Researcher: This site on an archaeal acylphosphatase sets a greasy helical face beside charged and polar strands and loops. How does a minibinder satisfy both?

The target sequence is MNEKRVKKMMLNKRIVIEGEKVHNVGYRPFLLWKACELGIPNYDAKNVEEEGKQMMIVSFGGEENQLKSFIEFVKENYPPRAKVSGVSEDEPPERVMSMDSYIKFLHVEQLYELAHIPQIYKELKNVNGVIQI

The starting binder is NNEFVIELLKLMIEFLQEVKKMDVKEAEKEIEELMKEIRKAIKKVEKGDLSPEEIQKIVKKLIEKLRDLMYFINPNDDDDDDDDD

The two are predicted to dock like this:
């Protein structure tokens, strides 16, 4: 239990989760919670769709044991509604944004989607001055 | 009112401030330009100079630029064109 610091080997990894249904099944908060629990300092996840196949590209960086634990979790645990066909490693990324940056970007995206919905209803209610607070 | 949009724009600035801490020199100028653009958008929204449609276009464009920055920092592509001199 000595305070001699184990030399930190900061590694980057990228995994691809693909399947018929991996978007809109709660995967991003599911994985984010685990990455935070493991203390992974660098993290992002991106939804990608190609030819009807949904993919999630997860890039993360940290200590080797953190990454090994995260990869093991991803391979063994899926959100209940997910239909996963494969989990594979891709080439390690050169850089991964900080977890704090990623969380703020997620928040931006979620707020944008909420703003987008009121815009649709505003057009349907196209009346003089109704929304001019 | 426009409080929701202003909060969204301020959160974009917070995101850029966090990205700036990564010290990616190639991104520094773009980060500063985006922050300036967003602050200008906040002032326009506060003054009420923009229609809802104009606000939506501005916000969408800014989000796309933030997403492009995210991809610039961590590209998805496997760069195999070593002979691209």

Modeller: Its first and third helices lie against the target helix, and the loop after the third reaches the strands. All structures and binding effects here are computed predictions, not measurements.

Researcher: What does Ile63Phe do? In the binder's third helix, Ile63 touches target Val108 and Tyr112.

Modeller: Predicted affinity rises, making this the incumbent. The ring also reaches target Phe105 and Glu109, and that broader cover probably outweighs the loss of binder Arg67's salt bridge to Glu109.

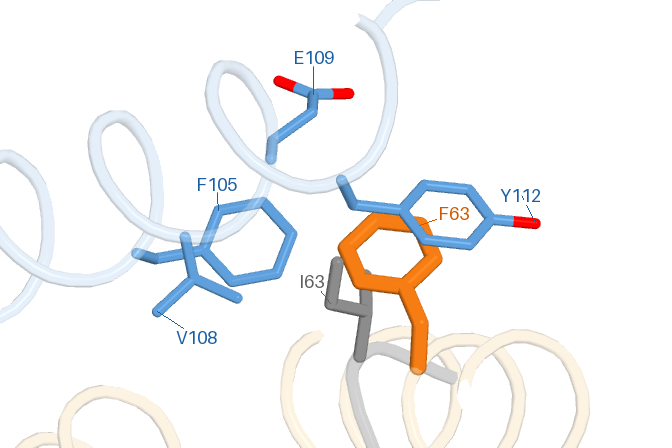
Ile63Phe beside target Phe105, Val108, Glu109 and Tyr112, with the old side chain gray, the new orange and the target blue. The close-ups each come from a single predicted structure, whose polar contacts are dashed; the discussion ignores those that don't recur across predictions.

Researcher: And Gln56Met+Phe63Leu? Gln56, on the same helix, only grazes target His116, while Phe63 has those four partners.

Modeller: This mutant ranks lower. Met56 meets target Tyr112 and Ala115, and the Arg67 bridge returns, but Leu63 loses Phe105 and Val108. Thinner packing may be responsible, though the mutations cannot be separated.

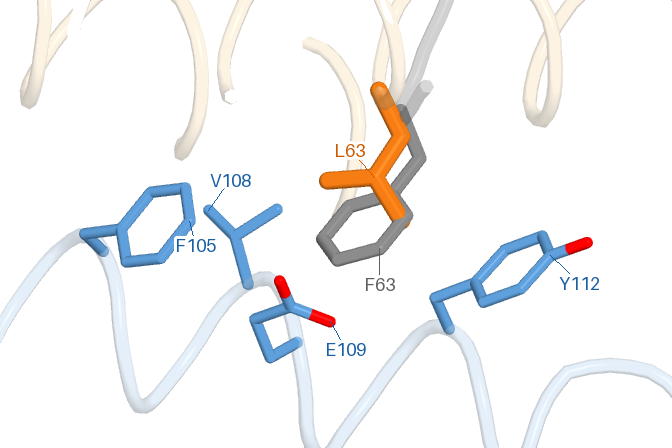
Phe63Leu with target Phe105, Val108, Glu109 and Tyr112.

Researcher: What about Glu14Pro+Arg67Tyr? First-helix Glu14 pairs with target Lys104, and Arg67 rests on target Phe105.

Modeller: Predicted affinity falls sharply, and no reliable binding geometry emerges. Proline removes a charge pair and tends to disrupt helices, but the tyrosine could share the blame.

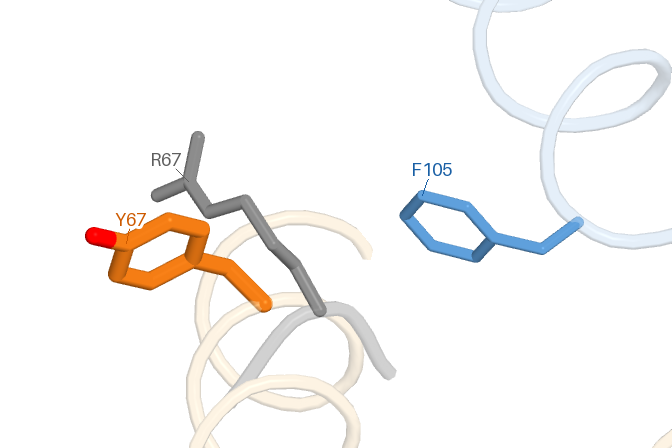
Arg67Tyr laid onto the incumbent's pose, near target Phe105.

Researcher: How does Asn1Gln+Phe63Leu fare? Terminal Asn1 has no lasting partner, and Phe63 lies on the target helix.

Modeller: It ranks far lower, with its placement uncertain. Both Leu63 mutants do poorly, but contacts do not explain why this one does so badly.

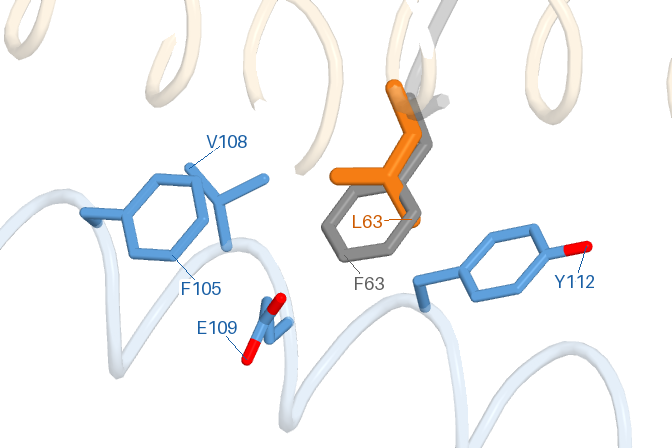
Phe63Leu among target Phe105, Val108, Glu109 and Tyr112.

Researcher: Early in the first helix, Phe4 contacts target Leu111 and Ala115. What follows from Phe4Leu?

Modeller: It is expected to reduce affinity. Leu4 keeps only Leu111, suggesting that the smaller side chain covers less of the patch in this pose.

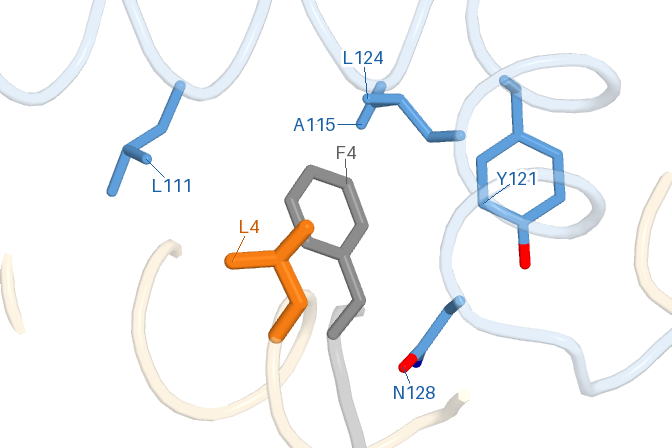
Phe4Leu with target Leu111, Ala115 and nearby residues.

Researcher: And Phe63Glu, replacing the ring against target Phe105, Val108, Glu109 and Tyr112?

Modeller: The modelled interface deteriorates severely, leaving no dependable pose. A carboxylate would probably shed water to sit among hydrophobic groups while being repelled by Glu109.

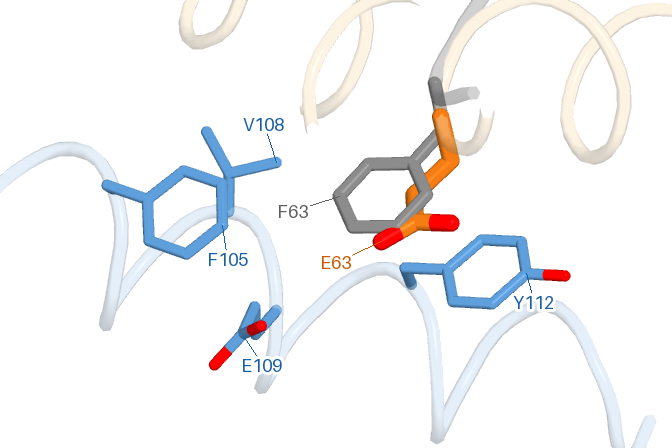
Phe63Glu near target Phe105, Val108, Glu109 and Tyr112.

Researcher: First-helix Glu18 leans on target Lys104. What happens with Glu18Tyr?

Modeller: Predicted affinity falls steeply. The binder has no convincing placement, so crowding of this polar edge by the ring is only a guess.

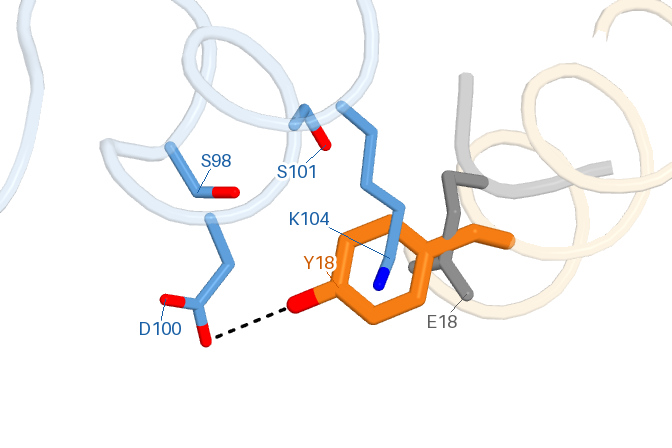
Glu18Tyr near target Ser98, Asp100, Ser101 and Lys104.

Researcher: What of Met22Asp+Phe63Ile? Met22, late in the first helix, touches target Met97, and Phe63 still has its four partners.

Modeller: The modelled interface improves greatly, giving a new incumbent. Asp22 hydrogen-bonds to target Ser98, including its backbone, and to Ser101. Ile63 touches only Tyr112, and binder Arg67 regains Glu109. Since Asp22 is now the sole difference from the start, it earns the credit, probably because a short carboxylate suits these clustered hydrogen-bond donors.

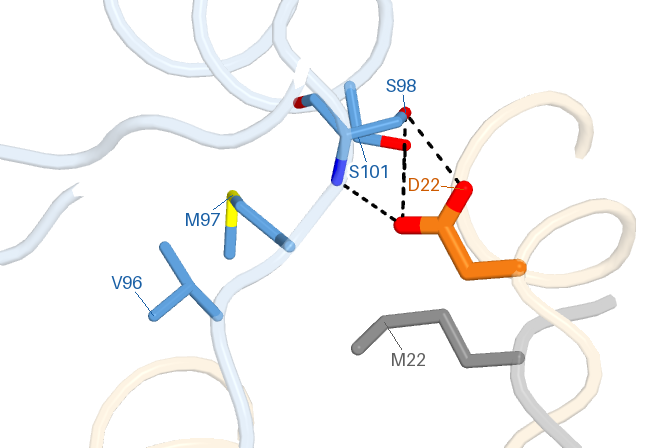
Met22Asp with target Met97, Ser98 and Ser101.

Researcher: And Phe4Leu+Ile73Val? Phe4 now contacts target Leu111, Ala115 and Ile117, while third-helix Ile73 touches target Arg95 and makes a backbone hydrogen bond to it.

Modeller: The pair is expected to reduce affinity greatly. Leu4 still finds hydrophobic partners, but Val73 disengages, and binder Asn74 loses its bond to target Arg14. That end may be loosening, though either mutation could contribute.

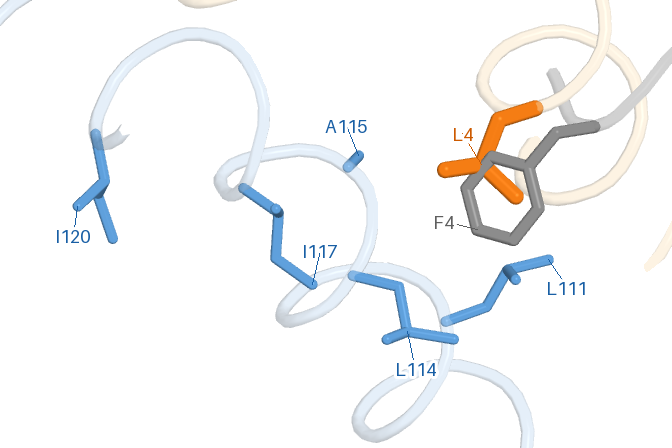
Phe4Leu with target Leu111, Leu114, Ala115 and Ile117.

Researcher: In the third helix, Met70 lies against target Asp44, Lys46, Met97, Tyr102 and Phe105, and Tyr71 brushes Lys46. What does Met70Arg+Tyr71Asp do?

Modeller: It ranks higher and becomes the incumbent. Arg70 retains most of the packing, forms a salt bridge with Asp44 and hydrogen-bonds to the backbone of target Ala45. Asp71 pairs with Lys46, perhaps offsetting that lysine's closeness to Arg70. Charge matching is the likely reason, with the credit undivided.

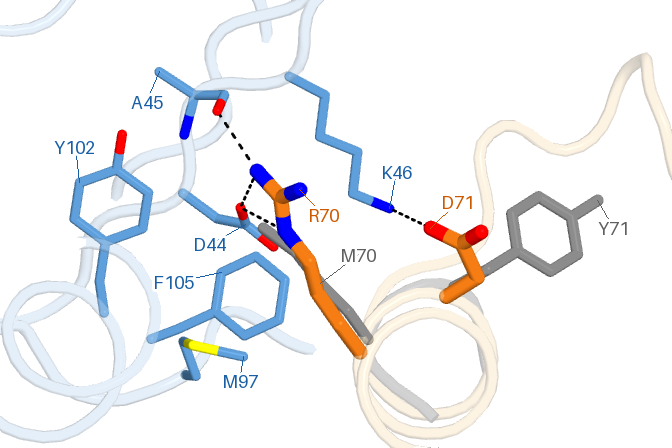
Met70Arg+Tyr71Asp with target Asp44, Ala45, Lys46 and Phe105.

Researcher: What about Phe4Leu alone in this background, where Phe4 touches target Leu111, Leu114 and Ala115?

Modeller: Predicted affinity is essentially unchanged, so Phe4 stays. Leucine loses Leu114 but keeps Ala115 this time, suggesting that the ring's value depends on the surrounding pose.

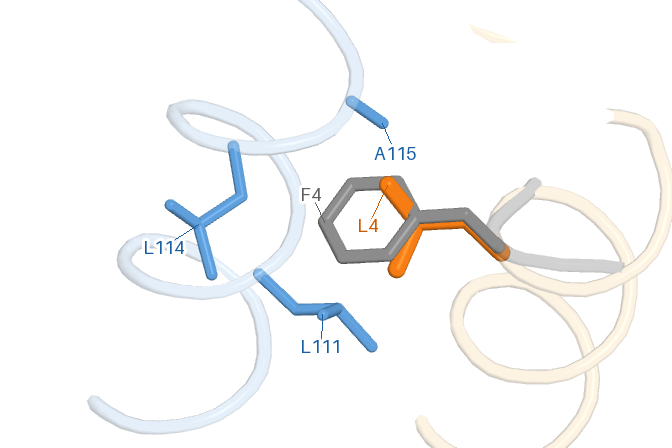
Phe4Leu beside target Leu111, Leu114 and Ala115.

Researcher: And Val24Trp+Val59Phe? Loop residue Val24 meets target Arg95, and third-helix Val59 meets target Tyr112.

Modeller: The mutant ranks much lower. Trp24 adds target Val96 and Met97, Phe59 keeps Tyr112, and binder Phe4 loses Leu114. These contacts hardly explain the drop, though the extra bulk might disturb the fit.

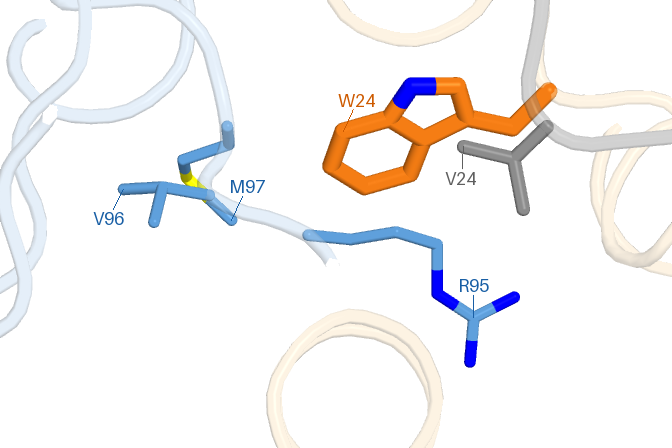
Val24Trp with target Arg95, Val96 and Met97.

Researcher: Ile73 now touches target Met97 and bonds through its backbone to Arg95. How does Ile73Val do by itself?

Modeller: The modelled interface deteriorates. Valine keeps both contacts, but binder Glu26 loses its bridge to Arg95, and Asn74 again loses target Arg14. The shorter side chain may shift the neighbouring polar network.

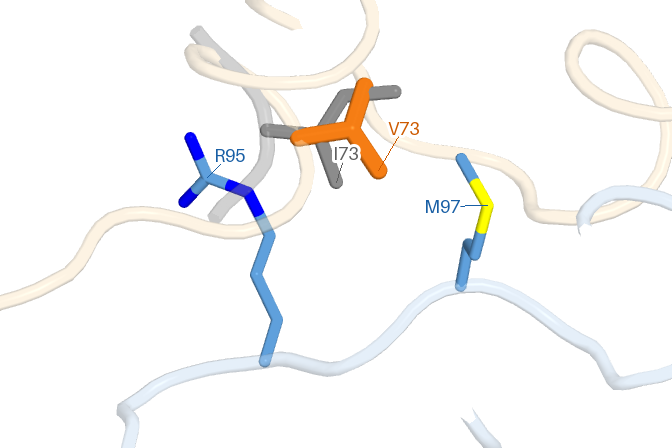
Ile73Val with target Arg95 and Met97.

Researcher: What does Arg70Asp do, given arginine's links to target Asp44 and Ala45?

Modeller: Predicted affinity falls. Asp70 pairs with target Lys46 but faces Asp44's like charge and packs only against Phe105, while binder Asn74 loses its bonds to Arg14 and Ser59. Both length and charge seem to matter.

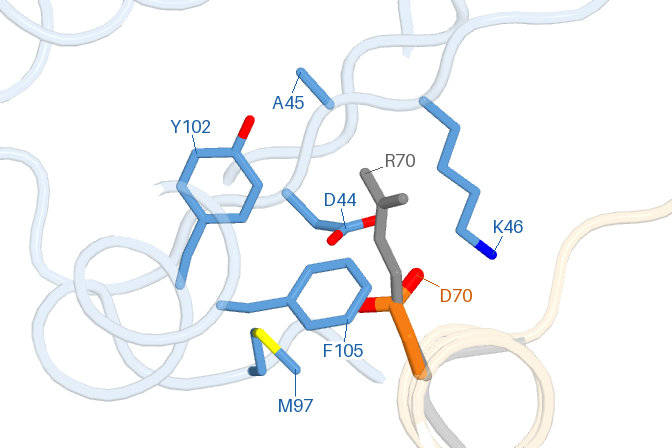
Arg70Asp with target Asp44, Ala45, Lys46 and Phe105.

Researcher: And Glu18Ala? Glu18 contacts target Ser101 and Lys104 and sits near negatively charged Asp100.

Modeller: It ranks about level and is not kept. Alanine preserves the backbone bond to Ser101 and removes the repulsion, but binder Glu14 loses its bridge to Lys104. The effects may cancel.

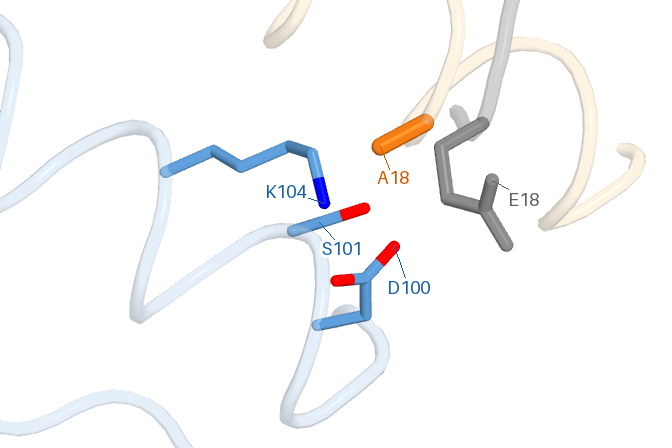
Glu18Ala with target Asp100, Ser101 and Lys104.

Researcher: What about Leu11Tyr+Ile73Arg? First-helix Leu11 contacts target His107, Val108 and Leu111, and Ile73 holds Arg95 and Met97.

Modeller: A large reduction in affinity is expected. Tyr11 adds a hydrogen bond to His107, but backbone bonds from binder residues 72 and 73 to Arg95 disappear, as does Val19's to target Ser101. An arginine beside Arg95 may be unwelcome, though neither mutation is isolated.

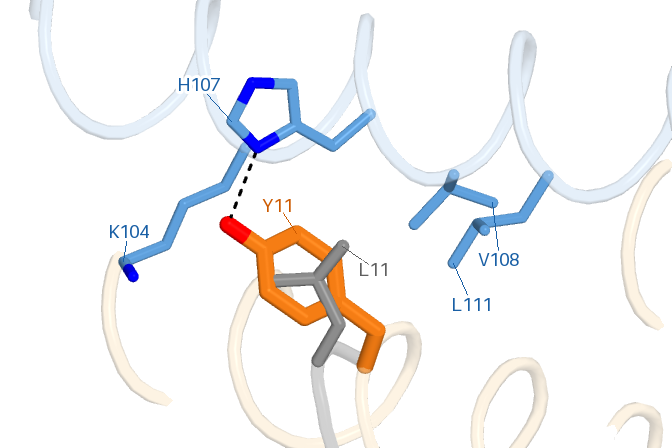
Leu11Tyr with target His107, Val108 and Leu111.

Researcher: Which design comes out best overall?

Modeller: Met22Asp+Met70Arg+Tyr71Asp, which ranks far above the start and has a confidently modelled interface.

Its sequence is NNEFVIELLKLMIEFLQEVKKDDVKEAEKEIEELMKEIRKAIKKVEKGDLSPEEIQKIVKKLIEKLRDLRDFINPNDDDDDDDDD

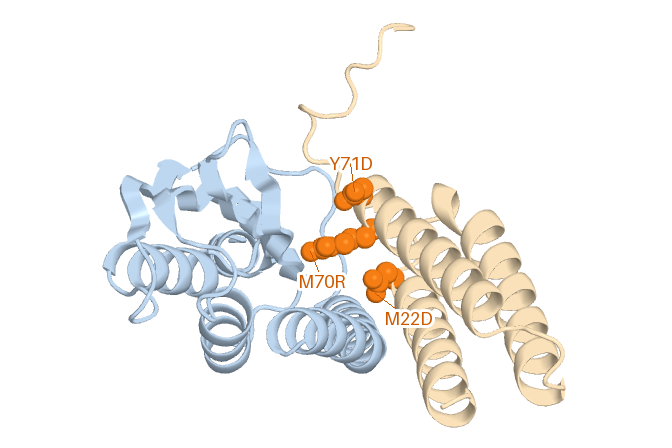
The final complex, with the target pale blue, the binder pale orange and side chains that differ from the start as orange spheres.

Researcher: So what does this target want from a binder?

Modeller: The predictions favor hydrophobic cover on the target helix, from Phe105 to Ala115, supplied by binder Phe4, Leu8, Leu11, Met12, Phe15, Val59 and Ile63. Binder Glu14 and Arg67 flank it, pairing with target Lys104 and Glu109.

At the polar end, they favor binder Asp22 for target Ser98 and Ser101, and Arg70 with Asp71 for target Asp44 and Lys46. Isoleucine is preferred to valine at binder position 73, beside Asn74's hydrogen bonds to the strands.

They disfavor acids at binder positions 63 and 70, and tyrosine at 18, where alanine is tolerated. Helical proline and extra bulk at 11, 24 or 59 are also suspect, but appear only in double mutants.